The target was a bacterial protein containing a C-type lysozyme inhibitor domain. Its binding site lay across strands bearing aromatic and aliphatic side chains, bordered by loops and several lysines.

Target sequence: MKKVLLLAFISILFSTNVYSEDLCETHERVSFACDFKSKSVSVCRNDKETLIYRFGSQQKIELELTSDIHFSRVAYSGGGEGNLTFFNGNYRYVVYSSISNGAWLDDGSREKVERAGIYVVKGDKLLKDIECQSYPGKSFIHDLPAFEEKEFRYYK

Starting minibinder, 80 residues: MELPIDIMDLDYEKIKKIAKKVAKKVKVEVDVDNPLILIVYGDNEEKLYEFLKEMIKNLDEKEAQDLIDSVEGYLGIDLQ

Modelled complex:
């Protein structure tokens, strides 16, 4: 009986890896960046004390805000939350990143749950909490210019 | 009465134009001053529903489904 040669099946790359770039320009540093379903957000800086908030895609920036830094944070058991706030009229875009305790693990430690995204706020009303799906770099706010911390506000 | 609609996955310039046109036709007010959330202000649920139905006529199937999903069933949407 002839042995049938098993042809190698084409390896289909069903990688869910999202190859994304931040929305910062080449001369800018990244303080935060994340991806949503079809859009992304980045917080960028140059050597000034100002930050640049960009929302959209590489092909089209749909919102760009430049402002002095507005950063607040709170600590809680197992972690904390940091917020960068960008103002535009009656709207605020609050870039948040947090770490908190999750489930108890078999070794007696706690799972750490990381969240990041945007709160969209009009006046005093939270309109939406838009959670990040992936990150081109770090999953937290970093590399900020000098700032004076602002009072932390809970939106949820 | 107001209805916030998540539009972040839609083309903002397109949605902004359509929302303003539909708002005039249906006689509701809209706030579409950002690319993430569209807010519709109407006197009652029937006006909000009329706005959504008219928006869907201007959108392709995927865009319409994205818009319906963002409302999360608040209006009991069974749109054609």
């Amino acid at each position: 009986m002839k042995k049938v040669l098993l042809l190698a099946f084409i390896s289909i790359l069903f990688s869910t890896n999202v190859y994304s770039e931040d929305l910062c320009e080449t001369h800018e540093r990244v303080s935060f960046a994340c991806d949503f379903k079809s859009k992304s957000v980045s917080v960028c800086r140059n050597d000034k004390e100002t930050l640049i908030y960009r929302f959209g895609s590489q092909q089209k920036i749909e919102l760009e805000l430049t402002s002095d830094i507005h950063f607040s944070r709170v600590a809680y058991s197992g972690g904390g939350e940091g917020n960068l706030t960008f103002f535009n009229g009656n709207y605020r875009y609050v870039v948040y990143s947090s770490i908190s305790n999750g489930a108890w693990l078999d070794d007696g430690s706690r799972e750490k749950v990381e969240r990041a995204g945007i709160y969209v706020v009009k006046g005093d009303k939270l309109l939406k909490d838009i959670e990040c799906q992936s990150y081109p770099g770090k999953s937290f706010i970093h590399d900020l210019p000098a700032f004076e911390e602002k009072e932390f506000r809970y939106y949820k | 009465m107001e209805l916030p609609i998540d539009i972040m996955d839609l083309d903002y310039e397109k949605i902004k134009k359509i929302a303003k046109k539909v708002a005039k036709k249906v006689k509701v007010e809209v706030d579409v001053d950002n690319p993430l959330i569209l807010i519709v202000y109407g006197d009652n649920e029937e006006k909000l529903y009329e706005f959504l139905k008219e928006m869907i006529k201007n959108l392709d199937e995927k865009e319409a489904q994205d818009l319906i999903d963002s409302v999360e069933g608040y209006l009991g949407i069974d749109l054609q």

All structures were computed, and every statement about binding is a prediction drawn from a modelled interface, not a measurement.

## Round 1

Binder loop residue M8 rested against target F36, F55 and I130, while L75 made no lasting contact. When M8->A and L75->N were introduced, the predicted outcome for binding was a decline. A8 kept a backbone hydrogen bond to target K39 but lost the packing, although either mutation could have been responsible. The starting design remained the current lead.

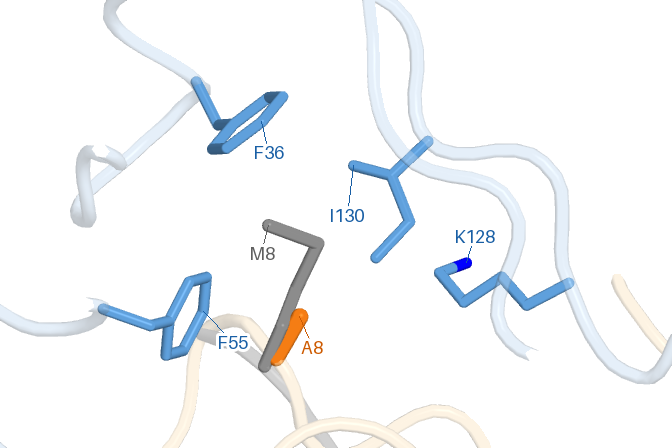
M8->A beside target F36, F55, K128 and I130, with the old side chain gray, the new one orange and target residues blue. Dashes in these pictures mark polar contacts in a single prediction; the discussion ignores those that don't recur across predictions.

## Round 2

P35->N and L36->R altered a binder loop in which P35 touched target F55, E62 and L63, and L36 touched F55, Y93, V120 and I130. Modelling indicated a greatly weakened interface. No reliable pose emerged, perhaps because polar and charged groups suited this largely hydrophobic patch poorly.

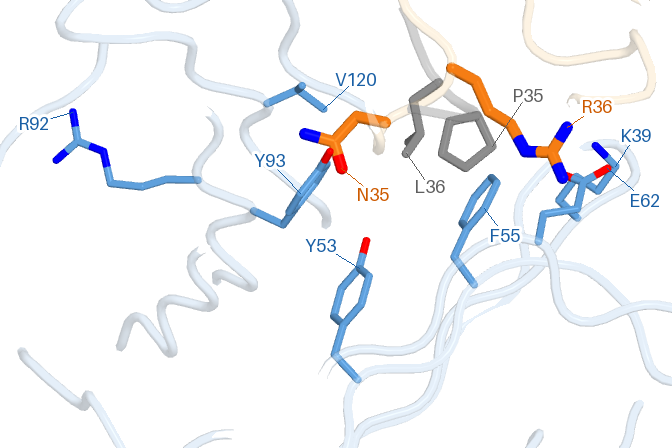
P35->N and L36->R laid onto the earlier pose, near target F55, E62, Y93 and V120.

## Round 3

Binder D9 touched target K37 and hydrogen-bonded to S38, while Y12, in the binder's first helix, contacted target E62. With D9->P and Y12->E made, the current lead was predicted to remain much the better binder. The variant could not be placed confidently. Proline may have removed hydrogen bonds, and glutamate may have repelled E62.

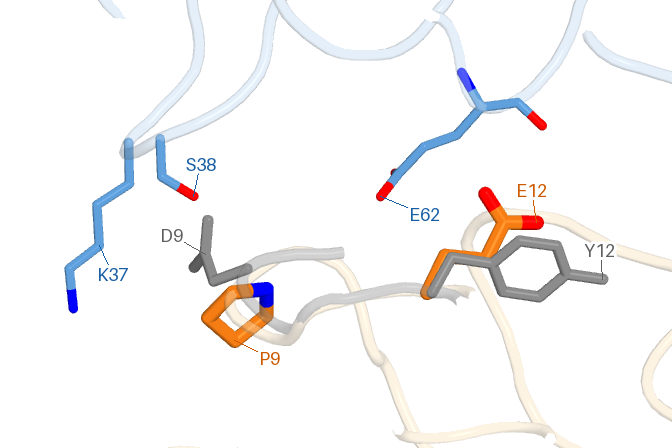
D9->P and Y12->E laid onto the earlier pose, near target K37, S38 and E62.

## Round 4

D6->N changed a first-strand residue lying against target K128, and M8->A again shortened the side chain touching target F36, F55 and I130. Versus the current lead, the variant was predicted to bind better, and both mutations were carried forward.

N6 now met target I130, and A8 touched F55. Binder D9 gained hydrogen bonds to target K37 and S38, while binder D11 lost both a salt bridge to K60 and an unfavorable approach to E62. The binder loop may have settled into a better fit.

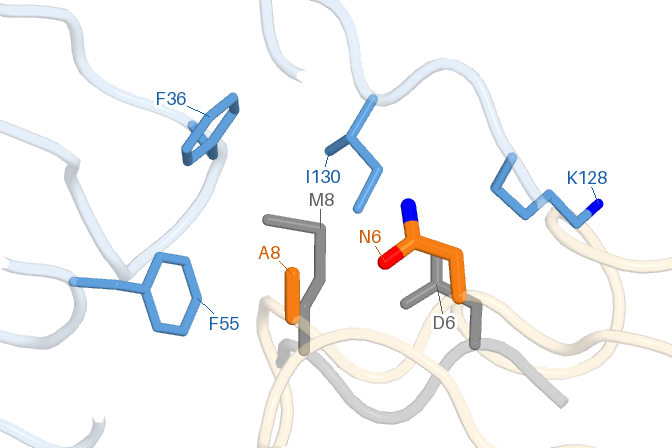
D6->N and M8->A with target F36, F55, K128 and I130.

## Round 5

N6->W and D66->Y replaced residues that respectively touched target I130 and formed a salt bridge from the third helix to target K37. The pair severely impaired predicted binding. No dependable pose was found, leaving added bulk and the lost charge pair as possible causes.

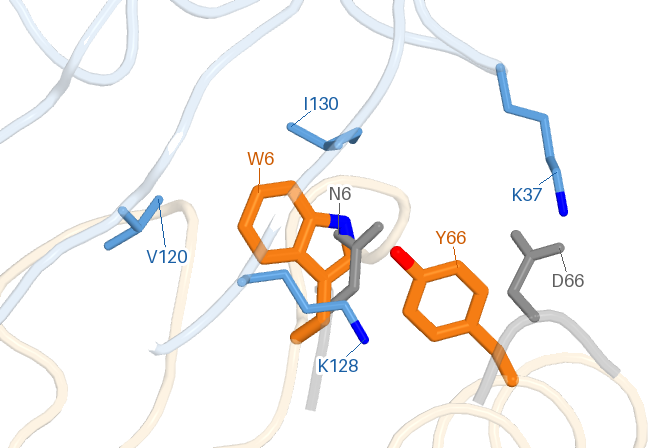
N6->W and D66->Y with target K37, V120, K128 and I130.

## Round 6

Binder loop residue N34 only grazed target Y91 and Y93. Relative to the current lead, N34->L made the modelled interaction far weaker. Leucine packed against both tyrosines, so the contacts did not explain the loss. The loop may have needed a small polar residue to hold its shape.

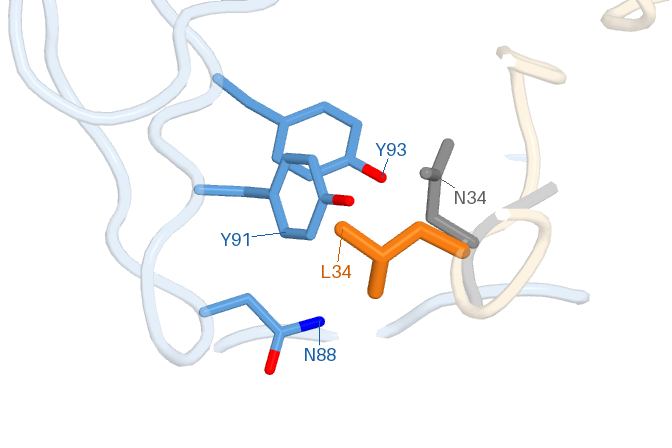
N34->L with target N88, Y91 and Y93.

## Round 7

Y74, in the binder's third helix, leaned on target K128. The mutation Y74->D was made, and the predicted outcome was an improvement. Aspartate formed a salt bridge with K128, suggesting that this lysine was better served by an opposite charge than by an aromatic ring. D74 joined the current lead.

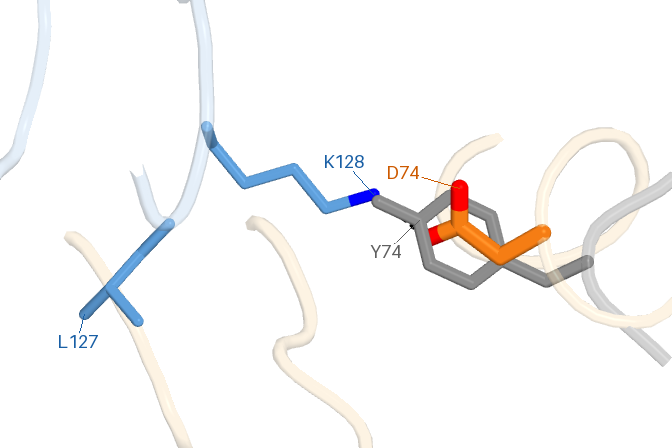
Y74->D with target L127 and K128.

## Round 8

Binder L10 bonded to target K39 through its backbone, while D31, on the binder's second strand, hydrogen-bonded to target Y91 and paired with K122. According to the model, L10->F with D31->M left interface strength about the same, and neither was kept. The backbone bond survived, but M31 scarcely reached either partner. A new hydrogen bond from binder D33 to Y91 may have compensated.

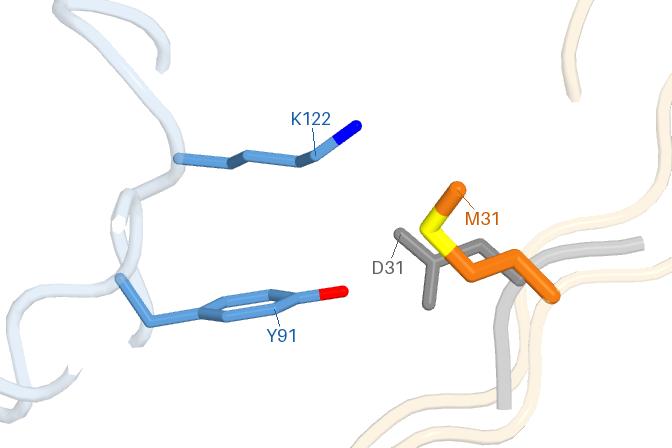
D31->M with target Y91 and K122.

## Round 9

N6->L replaced the residue beside target I130, and P35->M the proline against target F55, E62 and L63. The current lead was expected to outperform this variant by a wide margin. No pose could be trusted. Losing proline's rigidity may have loosened the loop, although its effect was not isolated.

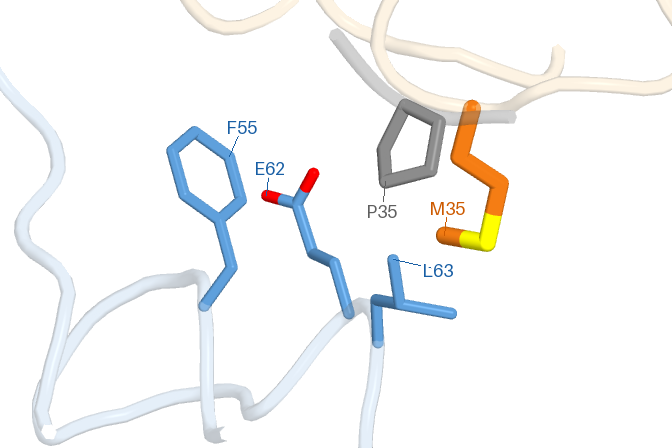
P35->M with target F55, E62 and L63.

## Round 10

Binder L36 sat among target F55, Y93, V120 and I130, and third-strand residue I39 lay against target L127. Compared with the current lead, L36->H with I39->S was predicted to bind far worse. Histidine retained leucine's neighbors and hydrogen-bonded to target Y53, but serine only brushed Y91 and L127, and binder I37 also lost L127. The new bond probably could not repay the loss of hydrophobic character.

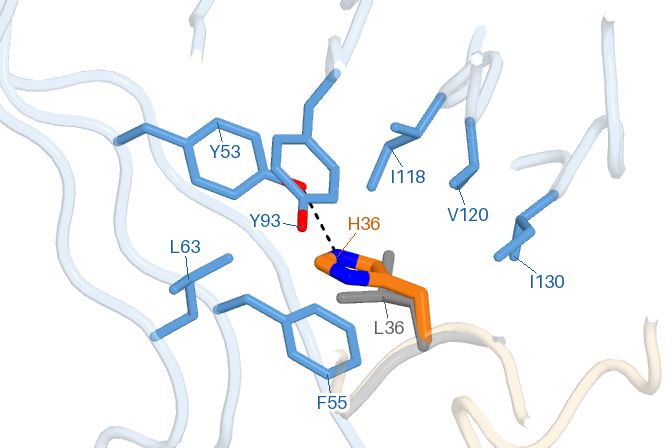
L36->H with target Y53, F55, Y93, V120 and I130.

## Round 11

P4, on the binder's first strand, nestled against target L127 and K128. P4->W sharply impaired computed binding. Tryptophan made only glancing contact elsewhere, at target I99 and E114, while binder D74 lost its salt bridge and binder D9 a hydrogen bond to S38. The large ring probably displaced the binder.

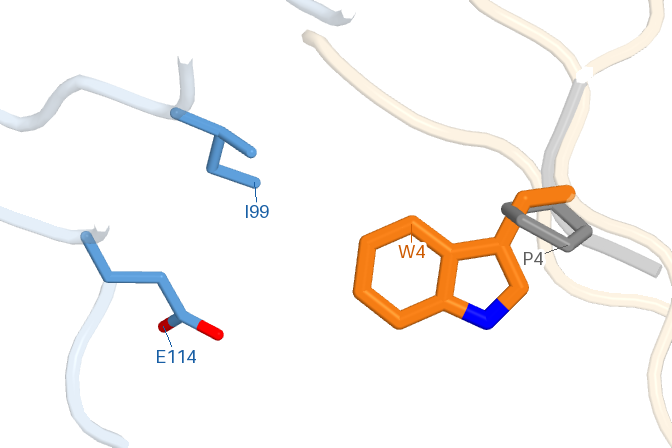
P4->W near target I99 and E114, with the old binder laid onto the new pose.

## Round 12

Binder D9 hydrogen-bonded along the target loop from K37 to K39, and binder D74 paired with target K128. Against the current lead, D9->F with D74->V made the predicted interaction much weaker. No convincing pose remained, plausibly because two separate polar anchors were removed at once.

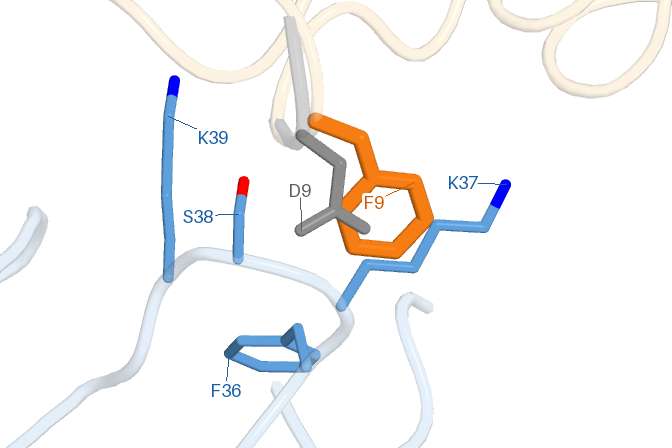
D9->F with target F36, K37, S38 and K39.

## Round 13

N6->D restored the starting residue at a position touching target I130. The result for predicted binding was a decline. Aspartate still touched I130, so the contacts offered no explanation. The reversal nevertheless showed that the neutral amide was preferred here, suggesting that it had contributed in round 4.

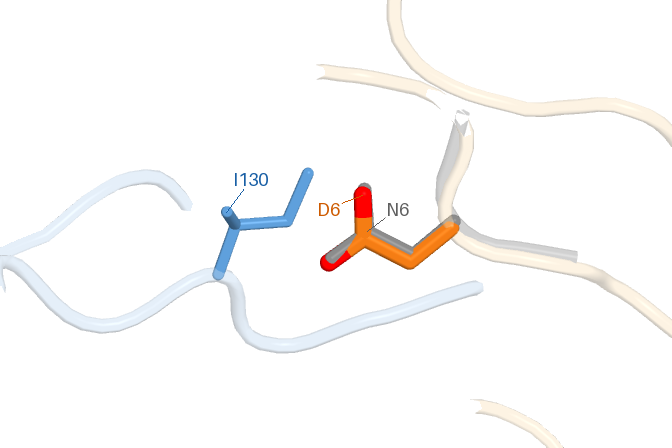
N6->D with target I130.

## Round 14

L36->F enlarged the binder side chain facing target F55, Y93, V120 and I130. The model indicated a far weaker interface. The ring kept those contacts and also reached the target's F36, V41 and Y53. Since hydrophobicity was preserved, a rigid aromatic group was probably a poor fit despite its additional neighbors.

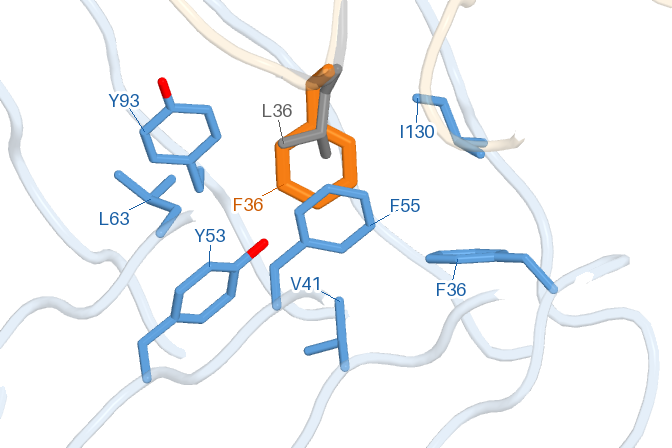
Binder L36->F with target F36, V41, Y53, F55, Y93 and I130.

## Round 15

D9->K reversed the charge of the residue bonded to the backbone of target K37, S38 and K39 and to the S38 side chain. The current lead was predicted to stay well ahead. Lysine lay against target F36 and K37 without any of those bonds, probably because it cannot accept hydrogen bonds as a carboxylate does. Nearby target lysines may also have repelled it.

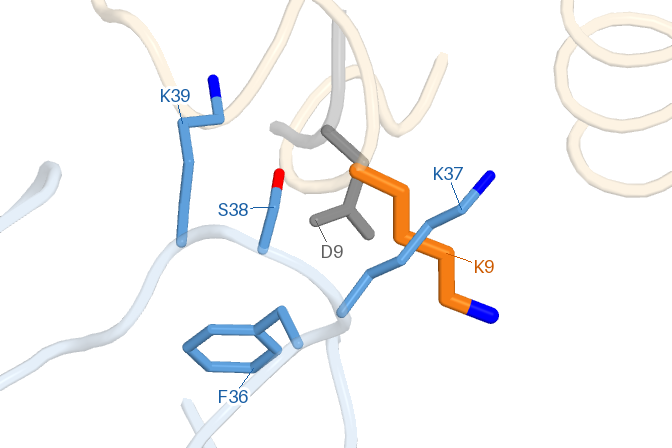
D9->K with target F36, K37, S38 and K39.

## Round 16

In the current lead, N34 hydrogen-bonded to target Y91, and L36 contacted target F55, Y93, V120 and I130. Versus that design, N34->S with L36->M was predicted to bind better, and both were kept.

Serine touched Y91 and hydrogen-bonded to Y93, while methionine gave up V120 and reached target F36 and I118. A flexible, unbranched chain may have followed the patch more closely, although neither mutation was tested alone.

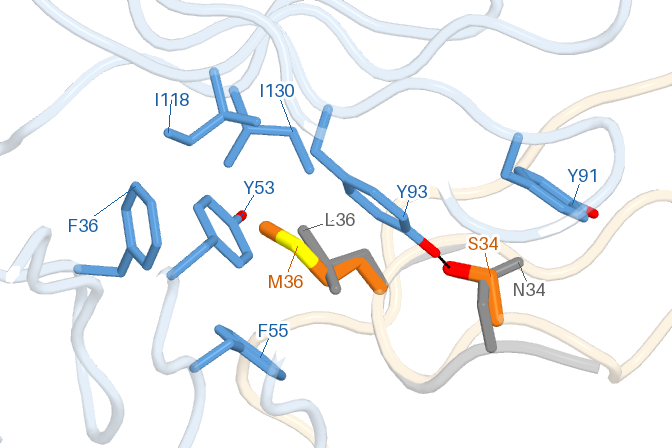
N34->S and L36->M with target F36, F55, Y91, Y93, I118 and I130.

## The resulting design

The round 16 variant was the best overall, with predicted binding far better than at the start. It carried D6->N, M8->A, N34->S, L36->M and Y74->D.

Final sequence: MELPINIADLDYEKIKKIAKKVAKKVKVEVDVDSPMILIVYGDNEEKLYEFLKEMIKNLDEKEAQDLIDSVEGDLGIDLQ

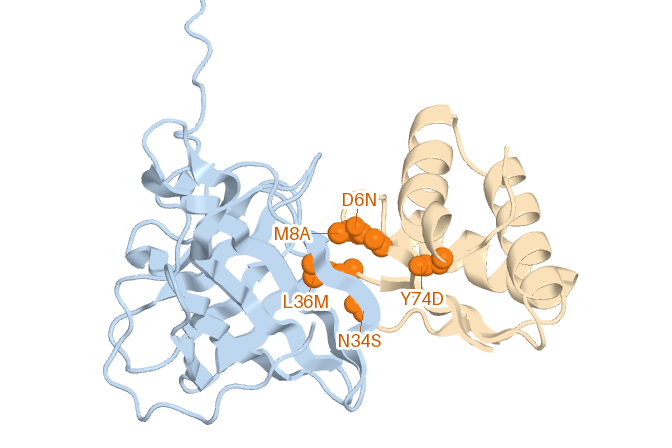
The final complex, with the target pale blue, the binder pale orange and side chains differing from the start as orange spheres.

The predictions favored a hydrophobic center flanked by polar anchors. At the center, binder position 36 suited methionine or leucine against target F55, Y93 and I130, alongside proline at 35 and a small polar residue at 34. Binder I37 and I39 extended the packing to target L127. At the edges, aspartate was favored at position 9, for hydrogen bonds to the target's K37 to K39 loop, and at 74, opposite target K128. Compact residues suited binder positions 4, 6 and 8, with asparagine preferred to aspartate at 6, whereas 10 and 31 tolerated a joint substitution.

Single mutations argued against tryptophan at 4, lysine at 9, leucine at 34 and phenylalanine at 36. Paired mutations cautioned, less directly, against replacing P35 or placing polar groups at 36 and 39. Overall, the predictions favored side chains that matched the local shape and charge over those that simply touched more of the target.